Shaping a minibinder against a helix-turn-helix regulator

A phenylalanine on the target's C-terminal helix offered a broad aromatic face, with leucines, alanines and a few acidic residues nearby. The target was a helix-turn-helix transcriptional regulator from Streptosporangiales, or possibly one domain of it, and the binder was an 81-residue protein with three helices. All structures and binding effects described here were computed, and none was measured.

Target: MNASEESNSTADEAWDPDWQLVGLRLRTAREYLNFAQQYVSDATGIPRTAISEIERGARKVDSLELRKLAKLYRKPIGFFLDQDADAAEADHAALMLARTLGPLTDNDREQVLKFAEFLQSAYAARQEEDAR

Starting binder: SEEEKEEMAKKLVERYFEKLSEVLSPKVAMIKALIVAAKVIAMIRKSSKEDFEKYLKEKEKELDKEVEYLKKIKEEKEKEQ

Predicted structure:
């Protein structure tokens, strides 16, 4: 009897995704982009019927299928699977910020920094007012 | 003028942060608002005031759609739990 092995095994099974929720997130992302199921099928090689079943939660999406869908929908895999969607979105957003800042002049980047300082100050003031 | 465009940009970016903070952590909302700030700042010198205003209106529509999408996802996660 080994508590560490039981802990690891239980953790894996306790954290299996809710496939209905995963499917809903995939369907929502597809509809947000205004993609038809057939278009997604053509772009990923996943049969359209499988996409339909995955989106309803009737079928588990496997890791390769999810990677293809996530790439097409331009979202990290964790966005669809993870209960910590904020962390996955933060990593993606940081990458996009770096790409957007790259071509700017030094003056423009300084202005973005000033906006960051402005937002932080406005947020802090709002938090103080709400706490009253 | 460029000063007028800067004021319009400031208002838009603040609105981005406020609305996104309703559905995202303040850190993520800040990063996403700054992405928009960078794009908008780059457009100040490249556009007439009229074209800049149209650009900002398009960004506002994009914000509304993204907030609606994220609210949907958040609500579905809460129902699942």
């Amino acid at each position: 009897m080994n508590a560490s092995e039981e802990s690891n095994s239980t953790a894996d099974e306790a954290w299996d995704p809710d496939w209905q929720l995963v499917g809903l997130r995939l369907r929502t992302a597809r509809e947000y982009l205004n993609f038809a199921q057939q278009y997604v099928s053509d772009a990923t090689g996943i049969p359209r019927t499988a996409i339909s079943e995955i989106e309803r939660g009737a079928r588990k999406v496997d890791s390769l299928e999810l990677r293809k869908l996530a790439k097409l929908y331009r979202k990290p895999i964790g966005f669809f699977l993870d209960q910590d969607a904020d962390a996955a979105e933060a990593d993606h957003a940081a990458l996009m910020l770096a790409r957007t800042l790259g071509p700017l002049t030094d003056n423009d980047r300084e202005q973005v920094l000033k906006f960051a300082e402005f937002l932080q100050s406005a947020y802090a003031a709002r938090q103080e007012e709400d706490a009253r | 003028s460029e000063e007028e465009k800067e004021e319009m940009a400031k208002k838009l970016v603040e609105r981005y942060f406020e609305k996104l903070s309703e559905v995202l952590s303040p850190k993520v909302a800040m990063i996403k608002a700054l992405i928009v700030a960078a794009k908008v700042i780059a457009m100040i010198r490249k556009s007439s005031k009229e074209d800049f205003e149209k650009y900002l209106k398009e960004k506002e529509k994009e914000l509304d759609k993204e907030v609606e999408y994220l609210k949907k996802i958040k609500e579905e996660k809460e129902k699942e739990q």

Every mutation was made in the binder. Each mutant was built on, and compared with, the best sequence so far, called the working design.

The first mutant combined p.Phe17Leu, p.Leu34Ala and p.Ile35Tyr. Phe17, in helix 1, had rested on target Leu119 and Tyr123. In helix 2, Leu34 had met target Phe115 and Ala116, and Ile35 target Ala93, Met96 and Leu97. The mutant came out far behind in the prediction, with no reliable placement. Shrinking two nonpolar side chains while enlarging another may have spoiled the fit.

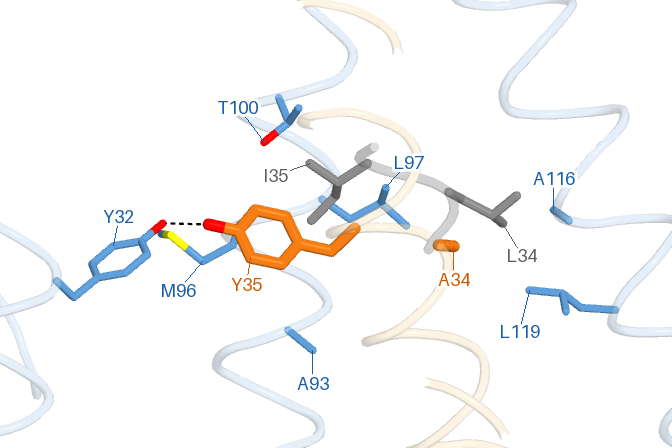
Binder p.Ile35Tyr and p.Leu34Ala near target Met96, Leu97 and Ala116, with old side chains gray, new ones orange and target residues blue. The close-ups each come from a single predicted structure, whose polar contacts are dashed; a bond that most other predictions lack is treated as absent in the text.

Next, p.Leu34His changed the same leucine, while p.Glu80Lys reversed a charge near target Asp18. The pair was predicted to diminish binding greatly, and the binding mode became uncertain. Histidine's polar ring probably suited the greasy surface around target Phe115 poorly.

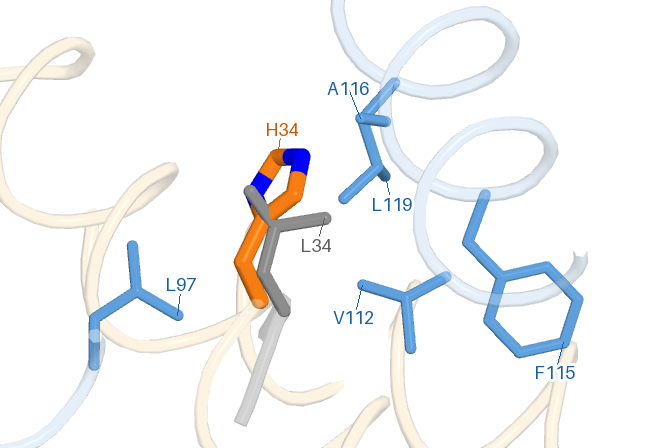
Binder p.Leu34His beside target Leu97, Phe115 and Ala116.

The mutations p.Glu18Gln, p.Leu24Met and p.Ala33Phe replaced residues that only grazed target Arg126, Asp86 and Leu119, respectively. This mutant was far inferior by the score and could not be placed with confidence. A phenyl ring may have found no room where alanine had been, since light contact need not mean spare space.

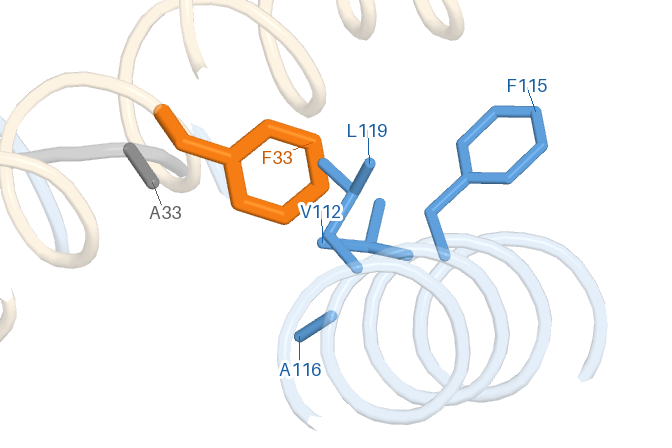
Binder p.Ala33Phe near target Phe115 and Leu119.

Another mutant carried p.Val13Ile, p.Phe17Trp and p.Lys39His. Val13 had lain against target Phe115, Phe17 against Leu119 and Tyr123, and Lys39 at the fringe of Thr100. It was predicted to bind more weakly. Trp17 reached additionally to target Ala122 and Arg126, and His39 settled on Thr100, but Ile13 and binder Ala9 both lost Phe115. The extra bulk may have eased helix 1 off that ring.

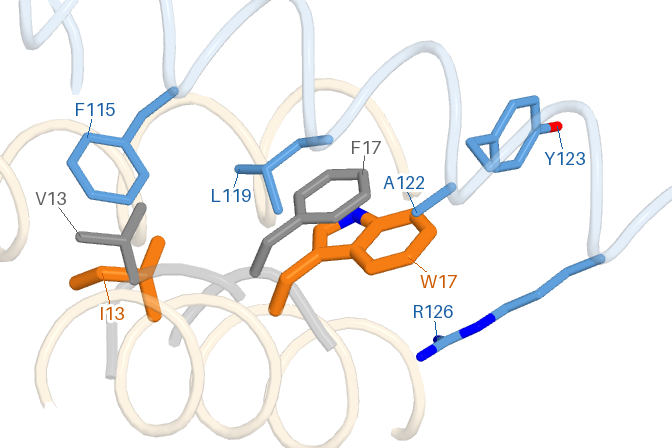
Binder p.Phe17Trp and p.Val13Ile near target Phe115, Leu119 and Tyr123.

With p.Leu34Phe came p.Arg45Ala, altering the leucine on target Phe115 and an arginine that formed a salt bridge to target Asp108. Predicted binding fell sharply, and no trustworthy complex emerged. Crowding by the rigid ring, loss of the charge pair, or both could have been responsible.

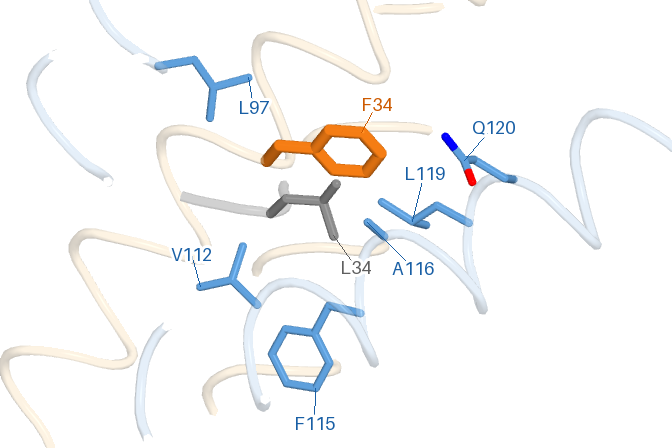
Binder p.Leu34Phe among target Val112, Phe115 and Ala116.

The pair p.Lys19Asp and p.Glu76Leu changed a helix 1 lysine without a lasting target partner and a helix 3 glutamate lying on target Leu24. The prediction was essentially unchanged, so neither was kept. Asp19 stayed clear of the target and Leu76 merely brushed Leu24, apparently adding little.

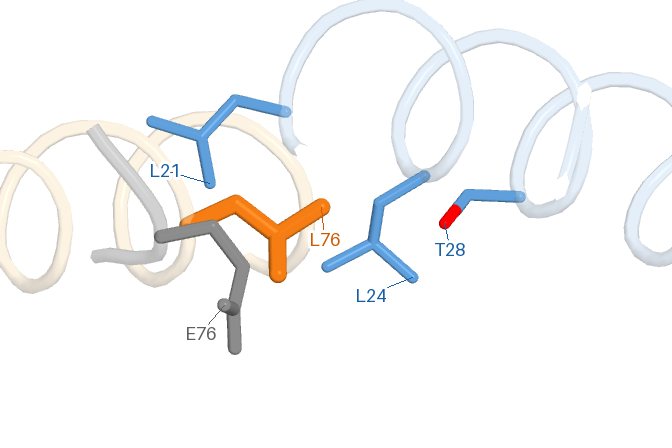
Binder p.Glu76Leu near target Leu21 and Leu24.

In p.Ile35Met with p.Glu76Gly, the residues replaced had covered target Ala93, Met96 and Leu97, and target Leu24, respectively. The mutant came out behind in the prediction. Met35 kept Met96 and Leu97 but lost Ala93, while Gly76 made no stable contact. Glycine also tends to loosen helices, so either mutation could have contributed.

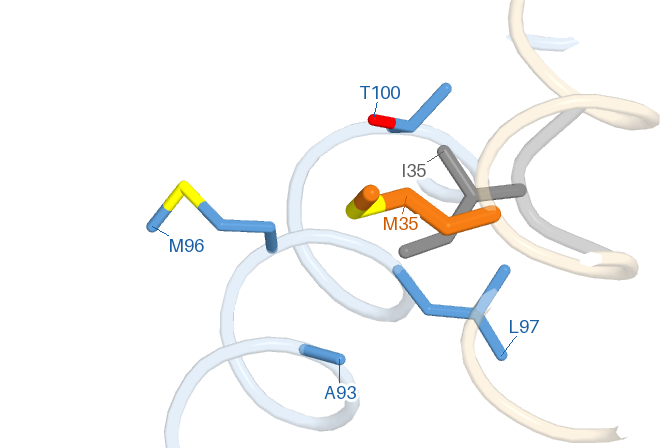
Binder p.Ile35Met facing target Ala93, Met96 and Leu97.

Then came p.Pro26Gly, p.Met30Ala and p.Glu66Leu. In helix 2, Pro26 had leaned on target Tyr123, and Met30 on Leu119 and Gln120; in helix 3, Glu66 had sat near the like charge of target Glu89. The set was predicted to diminish binding greatly. Gly26 and Ala30 scarcely reached Tyr123 and Leu119, and Leu66 only skimmed target Tyr32. Lost packing probably outweighed any relief from repulsion.

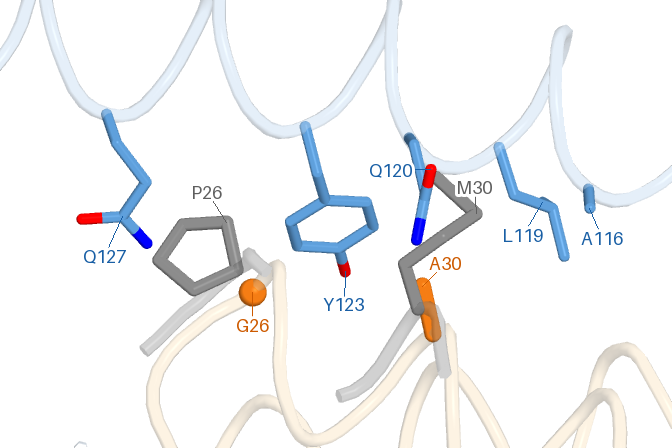
Binder p.Met30Ala and p.Pro26Gly near target Leu119, Gln120 and Tyr123.

The next mutant joined p.Glu14Lys, p.Val28Thr and p.Glu76Ile. The old residues had touched target Phe118, Glu89 and Ala90, and Leu24, respectively. It was predicted to bind more tightly and became the working design. Lys14 lay across target Phe118 and Leu119, Thr28 retained the old packing while hydrogen bonding to target Asp86, and Ile76 spread over target Leu21, Leu24 and Arg25. Threonine adds a hydroxyl within valine's shape, and isoleucine suits a leucine patch, but their separate contributions were unknown.

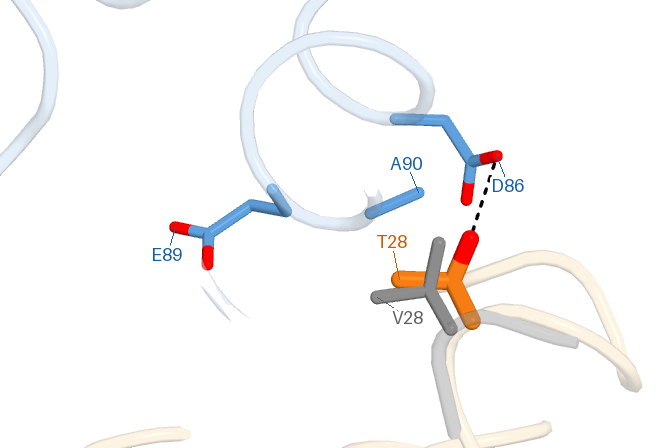
Binder p.Val28Thr beside target Asp86, Glu89 and Ala90.

On this background, p.Lys10Asp, p.Leu34Trp and p.Lys72Arg were tested together. Lys10 had touched target Phe115, Leu34 target Leu97, Phe115 and Ala116, and Lys72 target Thr28. The mutant was far inferior by the score, with no dependable binding mode. Smaller, polar and bulkier replacements for Leu34 had now all accompanied large losses, suggesting a close fit for leucine, although none was tested alone.

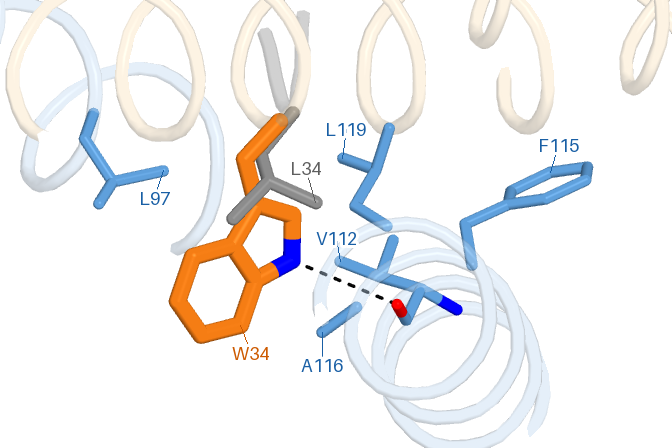
Binder p.Leu34Trp among target Leu97, Phe115 and Ala116.

The trio p.Glu18Leu, p.Thr28Val and p.Lys77Arg replaced a glutamate at the edge of target Arg126 and residues hydrogen bonded to target Asp86 and the Gln83 backbone. Predicted binding held about level, and the working design stayed. Leu18 packed against Arg126, while both hydrogen bonds disappeared. Either those bonds mattered little or new packing offset them.

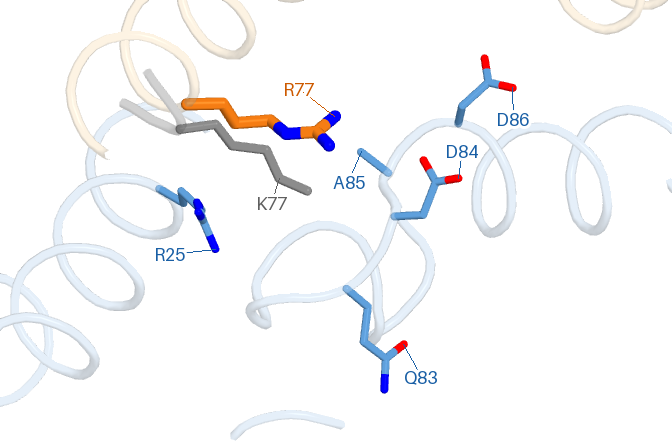
Binder p.Lys77Arg near target Arg25, Gln83 and Asp84.

Another mutant brought together p.Lys39Pro, p.Arg45Tyr and p.Glu80Tyr. Lys39 had grazed target Thr100, Arg45 had paired with Asp108, and Glu80 had rested on Leu21 near Asp82. It was predicted to bind more weakly. Tyr80 still met Leu21, but Pro39 and Tyr45 had no consistent partner. The missing salt bridge and a proline inside helix 2 were both plausible causes.

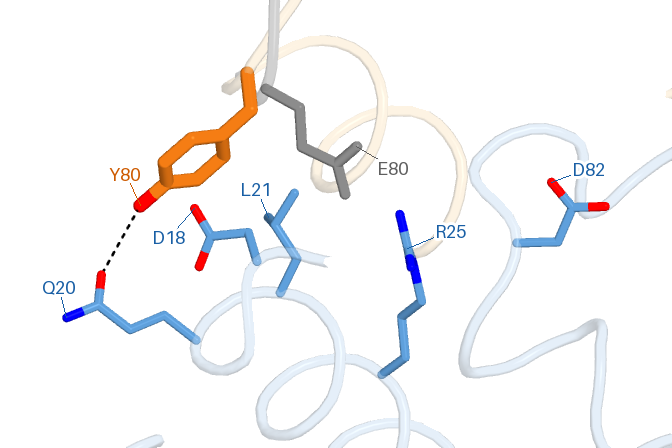
Binder p.Glu80Tyr near target Leu21, Arg25 and Asp82.

The mutations p.Lys14His, p.Lys39Leu and p.Ile41Leu followed. Lys14 had covered target Phe118 and Leu119, Lys39 had bordered Thr100, and Ile41 had spanned Asp108, Gln111, Val112 and Phe115. The result was inferior by the score. His14 kept the same partners and Leu39 packed on Thr100, but Leu41 lost Asp108, and binder Ala9 and Val13 lost contacts too. Leucine's different branching may have shifted the helices.

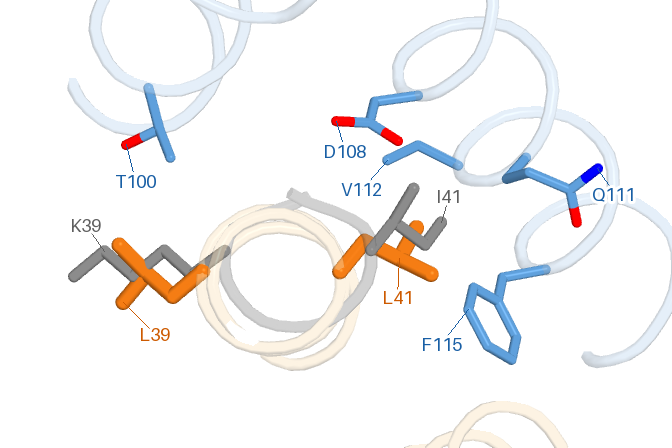
Binder p.Ile41Leu and p.Lys39Leu near target Thr100, Asp108 and Phe115.

Next, p.Lys14Trp replaced the lysine on target Phe118 and Leu119, and p.Glu68Val a glutamate away from the interface. The prediction hardly moved, and neither was retained. Trp14 extended to target Ala122 and Val68 remained unengaged, so a larger ring brought no evident benefit.

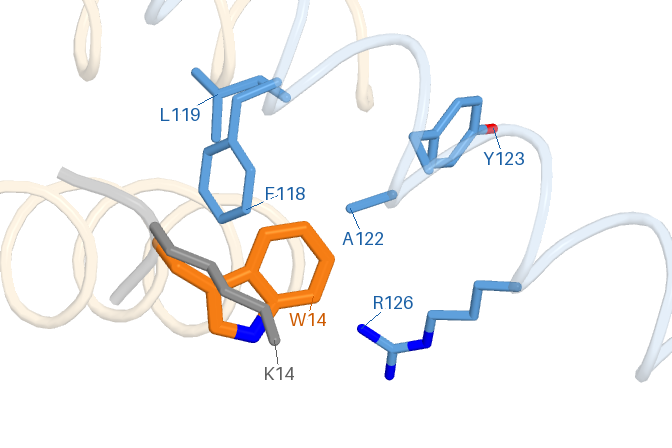
Binder p.Lys14Trp beside target Phe118, Leu119 and Ala122.

In p.Ile41Val, p.Lys77Arg and p.Glu80Asn, the changes fell on the isoleucine spanning target Asp108 to Phe115, the lysine bonded to the target's Gln83 backbone, and the glutamate on target Leu21. This mutant roughly tied in the prediction and was set aside. Arg77 made only glancing contacts, Asn80 stayed on Leu21, and Val41 preserved all of isoleucine's partners. Valine, like isoleucine, branches next to the backbone, which may explain the tolerance.

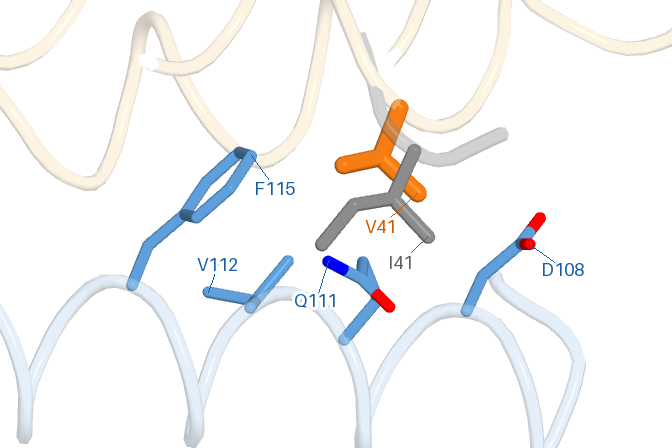
Binder p.Ile41Val facing target Asp108, Gln111, Val112 and Phe115.

The pair p.Glu18Leu and p.Leu70Phe changed the glutamate grazing target Arg126 and a helix 3 leucine on target Phe79. It was predicted to boost binding, and both were kept. Leu18 packed on target Tyr123, while Phe70 met Phe79 and Glu89. Both put nonpolar surface against an aromatic ring. Leu18 had appeared earlier without a net gain, hinting at a role for Phe70, but the accompanying mutations had differed.

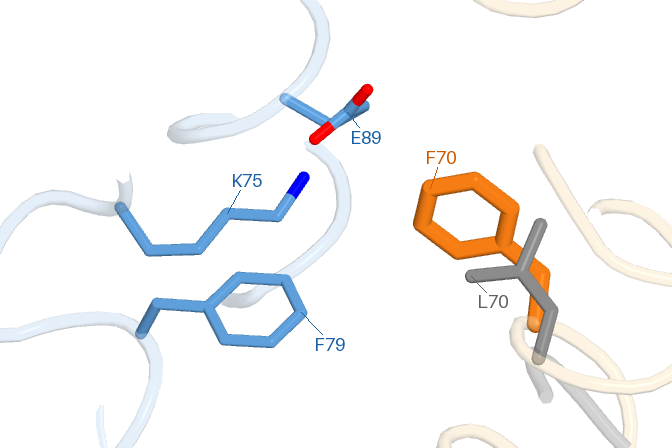
Binder p.Leu70Phe near target Lys75, Phe79 and Glu89.

That mutant was the best overall, far ahead of the start in the prediction and with a confidently modelled interface. It carried p.Glu14Lys, p.Glu18Leu, p.Val28Thr, p.Leu70Phe and p.Glu76Ile.

Final binder: SEEEKEEMAKKLVKRYFLKLSEVLSPKTAMIKALIVAAKVIAMIRKSSKEDFEKYLKEKEKELDKEVEYFKKIKEIKEKEQ

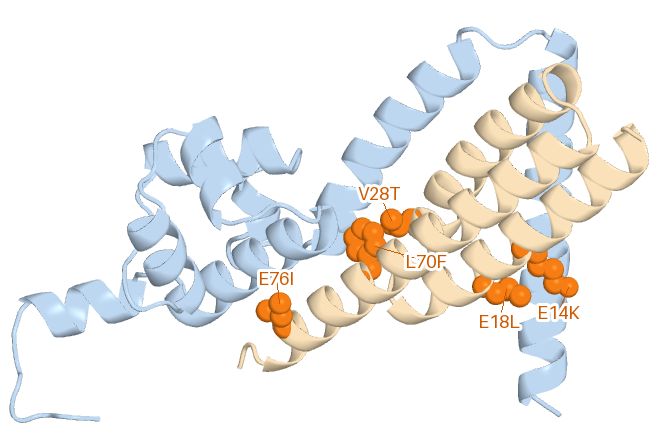
The final complex, with the target pale blue, the binder pale orange and side chains differing from the start as orange spheres.

The predictions favored a closely fitted nonpolar core: binder Val13, Leu34 and isoleucine or valine at 41 around target Phe115, Phe17 and Met30 on target Leu119, Pro26 on target Tyr123, and Ile31 and Ile35 on target Ala93 and Leu97. Gains came around that core, in mutants placing Leu18 and Phe70 against target aromatic rings and Ile76 on target Leu21 and Leu24. Acidic target residues were met by binder Arg45 at Asp108, Lys32 at Glu89, and the hydroxyls of Ser25 and Thr28 at Asp86, though threonine appeared replaceable.

With the caution that mutations were always tested in groups, the predictions argued against replacing binder Leu34, enlarging Ala33, trimming Pro26 and Met30, removing the charge of Arg45, or putting proline or glycine inside a helix.